A cysteine that follows a pair of glycines, in a loop rich in both, is the most distinctive residue of this site on a ferredoxin from Pseudomonadales. The binder is a nanobody, numbered sequentially along its chain rather than by an antibody scheme. All structures and binding effects here are computed, and none has been measured.

Target sequence: MNKVILTKRDGEKTEIEYTPGLSLMLAISNVYTPDPFAICGGCCSCATCHVYVTSSNEHLPPINDDEIFLLEDAGVRTENSRLSCQIIMTPELDGLEVTVAPEH

Starting nanobody, the first baseline: EVQLVESGGGLVRAGGSLRLSCAASLRGININTVTMGWFRQDPGKEREFVAAIRWSNGITSYPDSVKGRFTISKDNARNAVYLQMNNLKPEDTAVYYCAVLAFNRETGIAYTYWGQGTQVTVSS

Co-folded model of the target and the binder:
């Protein structure tokens, strides 16, 4: 329970645990620390916590204005782009599939 | 240094409402990285996530068990969060803990700071 399927930048898939109430960024950072990633520490002043959410999940919160603003200039943005620091995890997000965005 | 003071717990009949408050002192914490929230725990069980609010932009998160019934809010001037609990059910009976979830950029470590808890009891 409380697992995310993470695809790393090199394409490796792994299953990571998360704690409800903490952000997706923190769950990723516990097991995977690529450089750069989460440089601002989740204060929403950078886009280095950028991920693609590749699974369909009705419980995923909608993208917020801060995410849109910071992702606007990201060279690798897609319609699935999110800032992982802005996704507060819940039990219902179990099984979420995410891919860490390339360095940008 | 983080200090959390909870209030507002009590006994209420099913279908009723309560409002919990948590005042925080967040000295030495970058408030833009702070998420505040509420967790609850019955004796002998694991602590359950109830609600969270990201301080910088007010984004909220709830599990399905309380979504639509509970609302978390914040007061920037008082460094406080509130939990409005409506349509309470006996299964909502628990000790409710205020939490501050903060990230230390220098160490890369997330810290969770807990209050002492306030009892909420919902009778049928």
């Amino acid at each position: 329970m409380n697992k995310v399927i993470l695809t790393k930048r090199d394409g490796e898939k792994t299953e990571i645990e998360y704690t409800p109430g903490l952000s997706l960024m923190l769950a990723i950072s516990n097991v995977y620390t690529p450089d750069p990633f989460a440089i601002c520490g989740g204060c929403c002043s950078c886009a280095t916590c950028h991920v693609y959410v590749t699974s369909s999940n009705e419980h995923l919160p909608p993208i917020n204005d801060d995410e849109i603003f910071l992702l606007e200039d990201a060279g690798v943005r897609t319609e699935n782009s999110r800032l992982s620091c802005q996704i507060i995890m819940t039990p219902e997000l179990d099984g979420l599939e995410v891919t860490v965005a390339p360095e940008h | 240094e983080v200090q959390l003071v909870e209030s507002g717990g009590g006994l209420v009949r099913a279908g009723g409402s309560l409002r919990l408050s948590c005042a925080a002192s967040l000295r030495g914490i970058n408030i833009n990285t702070v998420t505040m929230g509420w967790f609850r725990q019955d004796p002998g069980k694991e602590r359950e996530f109830v609600a969270a609010i990201r301080w910088s932009n007010g984004i909220t998160s709830y599990p399905d068990s309380v979504k639509g019934r509970f609302t978390i809010s914040k007061d920037n001037a008082r460094n406080a969060v509130y939990l409005q609990m409506n349509n309470l059910k006996p299964e909502d009976t628990a000790v409710y803990y205020c939490a501050v979830l903060a990230f230390n950029r220098e160490t890369g470590i997330a810290y969770t700071y807990w209050g002492q808890g306030t009892q909420v009891t919902v009778s049928s």

The binder's Ile59, in CDR2, rests against Asn64 in a target loop. If only mutations that improve binding are worth keeping, does I59S qualify? It doesn't; predicted binding falls sharply, and the baseline stays. The candidate has no reliable pose, but a short, polar serine probably cannot replace isoleucine's nonpolar bulk.

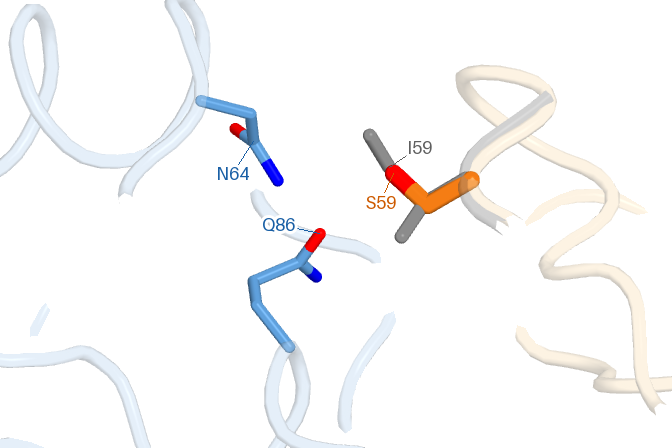
I59S beside the target's Asn64 and Gln86, with the old side chain gray, the new one orange and target residues blue. Each close-up shows one of several predicted models, with close polar atoms joined by dashes; a bond that most other predictions lack is treated as absent in the text.

The binder's Thr33 (CDR1) meets the target's Cys43, its Ile59 meets Asn64, and its Arg105 (CDR3) meets Cys40 and Gly41. Do T33N, I59A and R105T together loosen the hold on the target? Yes, the predicted hold is greatly reduced, and none is kept. No dependable pose emerges. Shortening Ile59 again is a plausible cause, but the blame cannot be divided.

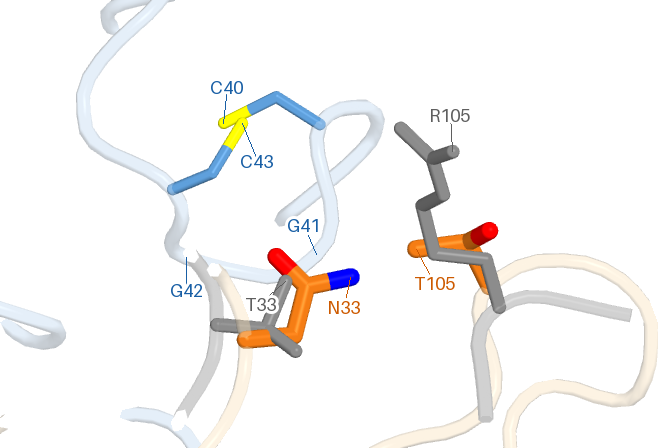
R105T and T33N with the target's Cys40, Gly41, Gly42 and Cys43.

In CDR3, the binder's Ala110 lies against Leu26 on a target helix. Should A110S be avoided? Not necessarily; it is predicted to be neutral, so the baseline stands. Serine keeps the Leu26 contact, probably because it is nearly as small as alanine. Elsewhere, the binder's Asn32 reaches the target's Cys43, while its Arg105 leaves Gly41.

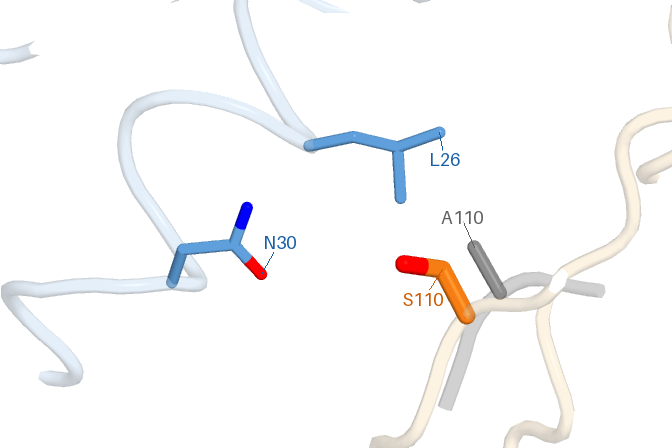
A110S near the target's Leu26 and Asn30.

In CDR2, the binder's Ala52 touches the target's Ile88, and its Arg54 hydrogen-bonds to the backbone of Gly42. Its Tyr111, in CDR3, has no lasting contact. Do A52P, R54L and Y111K together strengthen or weaken the complex? They are predicted to strengthen it, and all three enter the baseline.

The binder shifts, setting Pro52 against the target's Gly21 and Ile88, and Leu54 against Gln86 and Ile88; Lys111 makes no steady contact. The binder's Val34 now meets the target's Gly42, and its framework Phe39 meets Gly21 and Leu22. In exchange, its Thr33 leaves the target's Cys43, its Pro63 leaves Pro91, and its Asp64 loses a backbone hydrogen bond to Glu92. Nonpolar cover for Ile88 may explain the gain, though no single mutation can claim it.

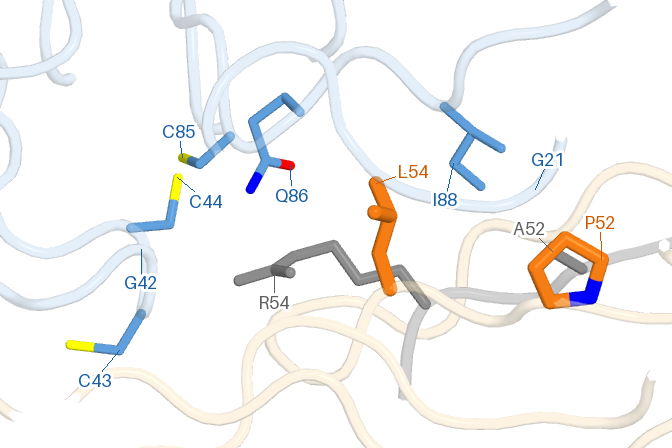
R54L and A52P among the target's Gly21, Gly42, Cys43, Cys44, Cys85, Gln86 and Ile88.

The binder's Phe103, in CDR3, lies on the target's Gly41. Does F103L make the nanobody bind better? No, it is predicted to bind far worse and is dropped. Leucine meets the target's Ser29 instead, and the binder's Val34 and Phe39 lose their new contacts as its Thr33 settles on Gly41 and Cys43. Glycine leaves its backbone exposed, and a flat ring probably covers that surface better than a branched chain.

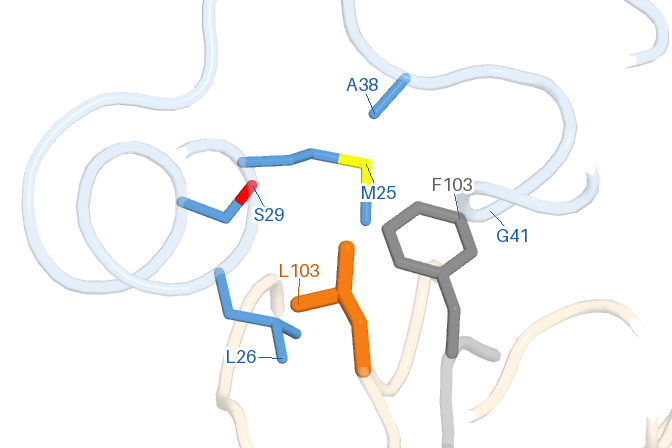
F103L with the target's Met25, Leu26, Ser29, Ala38 and Gly41.

The binder's Ser61, in CDR2, sits against the target's Ile88. With room only for improvements, does S61V make the cut? It doesn't; predicted binding goes down, and serine stays. Valine touches the target's Ile88 and Thr90, but the binder's Val34 and Phe39 lose their contacts, and its Asp64 nears the target's Glu92, another negative charge. The extra bulk seems to nudge the binder out of place.

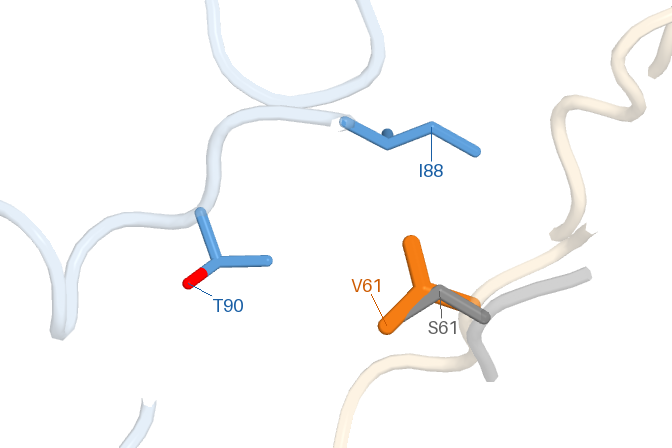
S61V beside the target's Ile88 and Thr90.

Does S61Y, which puts a ring at that same contact with the target's Ile88, reduce the binder's hold? Yes, the predicted loss is large, and the baseline is unchanged. No trustworthy pose remains to inspect. Taken with valine, the result suggests a tight space where larger side chains cost more.

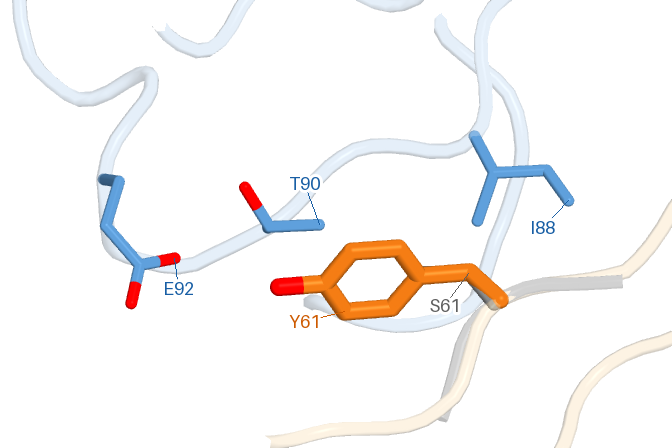
S61Y with the target's Ile88, Thr90 and Glu92.

The binder's Leu54 nestles against the target's Gln86 and Ile88. Should L54R, which restores the original residue, be avoided? Yes, predicted binding drops steeply, so leucine remains. The candidate finds no convincing pose. Arginine was accommodated in the starting design, but alongside Pro52 and Lys111 the position apparently needs a compact, nonpolar side chain.

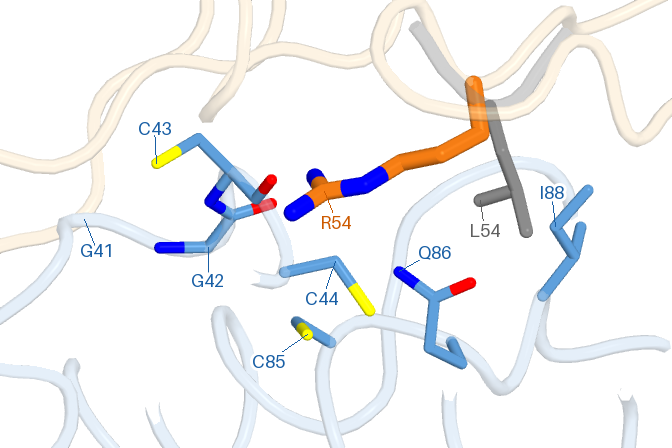
L54R, laid onto the earlier design's pose, with the target's Gly41 to Cys44, Cys85, Gln86 and Ile88.

F103G removes the binder's ring from the target's Gly41 altogether. Does it strengthen or weaken the complex? It is predicted to weaken it greatly and is discarded. The new glycine only grazes Gly41, presumably leaving that backbone uncovered and CDR3 more flexible.

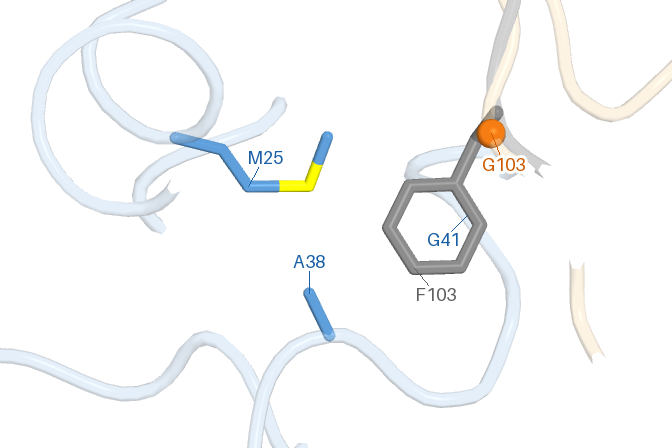
F103G near the target's Met25, Ala38 and Gly41.

The binder's Asn32, in CDR1, just brushes the target's Cys40 and Cys43. Does N32Y improve binding? Yes, predicted binding goes up, and this candidate becomes the baseline. Tyrosine itself only skims Cys43, so its own contacts do not explain the gain. The effect may be indirect: the binder's Val34 adds the target's Gly41 and its Phe103 adds Cys43, although its Leu101 eases off Leu26.

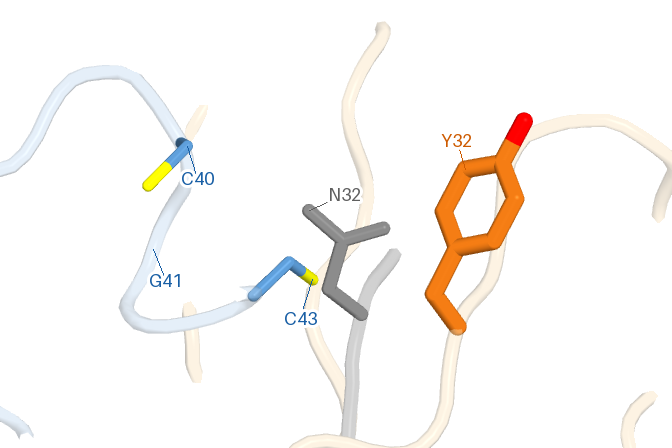
N32Y with the target's Cys40, Gly41 and Cys43.

The binder's Leu101, in CDR3, is now in only faint contact with the target's Leu26. If a mutation must improve binding to earn a place, does L101V qualify? It does; predicted binding rises, and valine joins the baseline. It sits properly against Leu26, while the binder's Phe103 trades the target's Cys43 for Ile39. The shorter, still nonpolar side chain may let CDR3 settle more snugly.

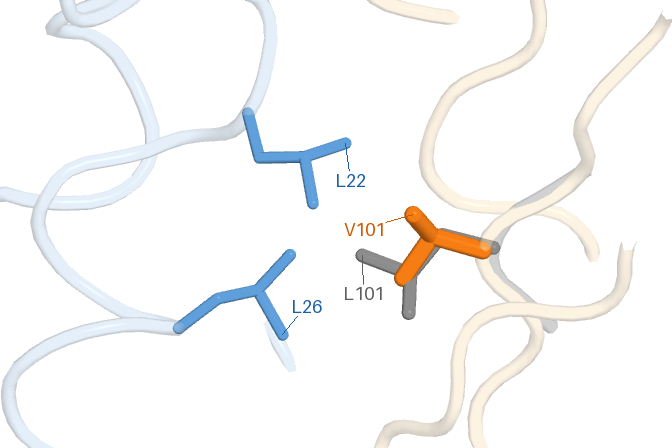
L101V beside the target's Leu22 and Leu26.

The binder's Tyr32 skims the target's Cys43, its Ser61 touches Ile88, and its Phe103 covers Ile39, Cys40 and Gly41. Do Y32M, S61E and F103K together reduce the hold? Yes, the predicted hold is far weaker, and all are set aside. The pose moves, and none of the new residues keeps a steady contact. The binder's Phe39 also leaves the target's Leu22, and its Val101 leaves Leu26. Charges on largely nonpolar surfaces are likely costly, but each mutation's share is unknown.

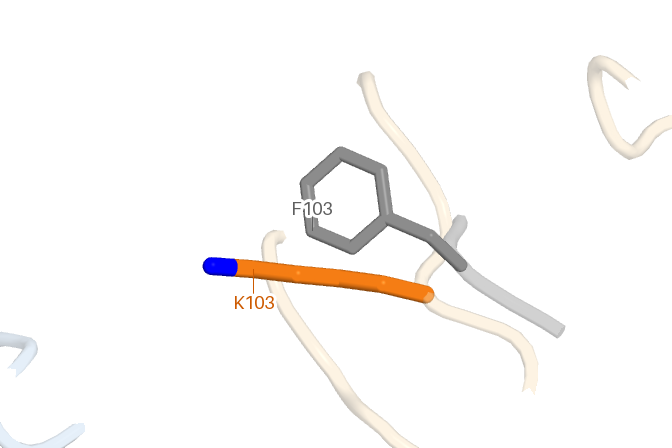
F103K, with the old binder laid onto the new pose and no target residue close enough to draw.

The binder's Thr33 now hardly reaches the target's Cys43. Should T33V be avoided? Not necessarily; predicted binding is about the same, and the baseline keeps threonine. Valine has a similar shape and no steady contact, suggesting that the hydroxyl contributes little in this pose.

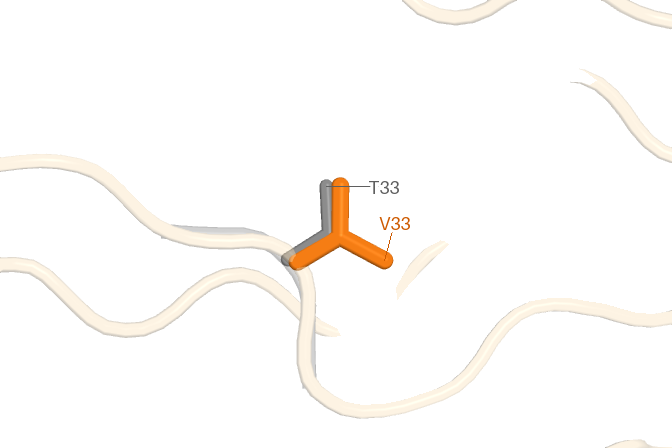
T33V, with no target residue near enough to draw.

F103Y adds a hydroxyl to the binder's ring over the target's Ile39, Cys40 and Gly41. Does it strengthen or weaken the complex? It is predicted to do neither, so phenylalanine stays. Tyrosine still covers Cys40 and Gly41 and hydrogen-bonds to the backbone of Ile39. The ring appears to be what matters, and the new bond may only repay the cost of taking the hydroxyl out of water.

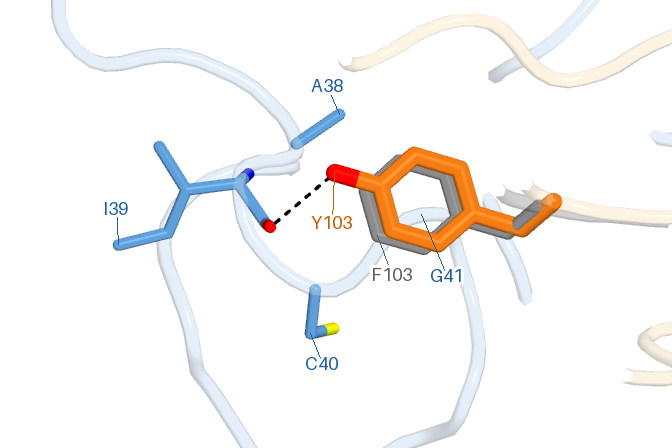
F103Y with the target's Ala38, Ile39, Cys40 and Gly41.

The binder's Ala110 now lightly touches the target's Met25, Leu26 and Gly41. Does A110P make it bind better? No, predicted binding is much worse, and alanine is retained. Proline grazes the target's Leu26 and Ser29, while the binder's Val34 loses Gly41 and its Pro52 loses Ile88. Since serine was tolerated earlier, proline's rigid backbone may be distorting CDR3 and tilting the binder.

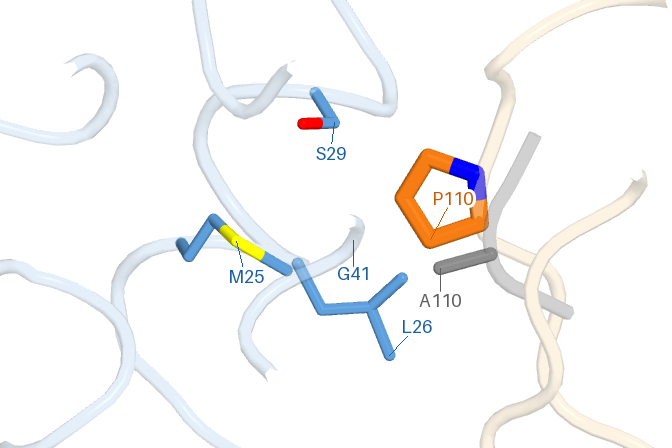
A110P with the target's Met25, Leu26, Ser29 and Gly41.

Y32M, now on its own, replaces the binder's ring at the edge of the target's Cys43. If only gains count, does it qualify? It doesn't; predicted binding declines, and tyrosine stays. Methionine brushes the target's Gly42 and Cys43. The binder's Thr33, Ser56 and Val101 pick up the target's Gly41, Cys43 and Leu22 respectively, but its Val34 loses Gly41 and Gly42, and its Phe39 loses Gly21. Tyrosine may help hold CDR1 in a shape that presents Val34.

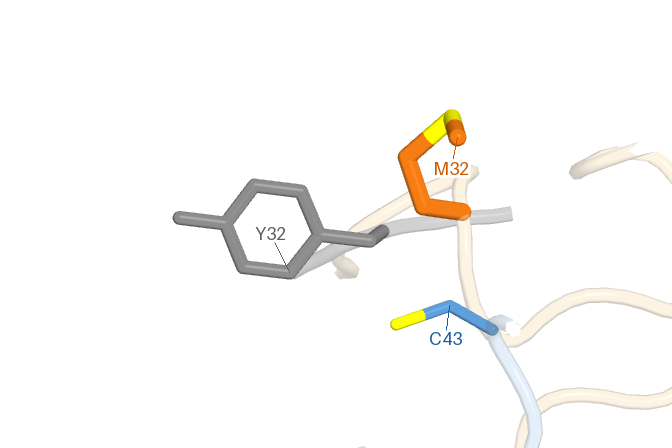
Y32M beside the target's Cys43.

The best design overall is the baseline reached with L101V, which also carries N32Y, A52P, R54L and Y111K. It has a confidently modelled interface and is predicted to bind far better than the starting nanobody.

Final sequence: EVQLVESGGGLVRAGGSLRLSCAASLRGINIYTVTMGWFRQDPGKEREFVAPILWSNGITSYPDSVKGRFTISKDNARNAVYLQMNNLKPEDTAVYYCAVVAFNRETGIAKTYWGQGTQVTVSS

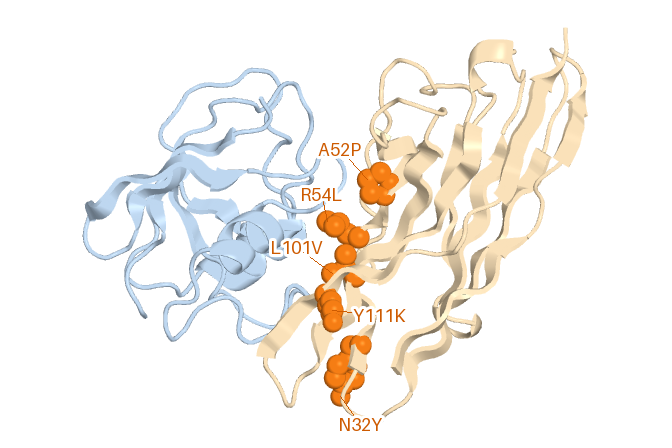
The whole final complex, with the target pale blue, the binder pale orange and side chains that differ from the start as orange spheres.

The predictions favor a close, mostly nonpolar fit to this target. Its loop from Ile39 to Gly42 is best covered by an aromatic ring at binder position 103, phenylalanine or tyrosine, with the binder's Val34 alongside and tyrosine at 32 apparently helping indirectly. The target's Ile88 is enclosed by the binder's Pro52, a nonpolar Leu54 and a small Ser61. Its Leu26 suits valine at binder position 101, and its stretch from Pro20 to Leu22 rests on the framework's Phe39 and Phe49. The target's Asn64 favors the bulk of the binder's Ile59, while its Asp66 and Gln86 hydrogen-bond to the binder's Asn57, which was never varied.

On the binder, the predictions argue against losing the ring at 103, shrinking 59, enlarging 61, restoring arginine at 54, or placing methionine at 32 or proline at 110. They also counsel against trusting an added contact when it comes at the expense of those made by the binder's Val34 and Phe39.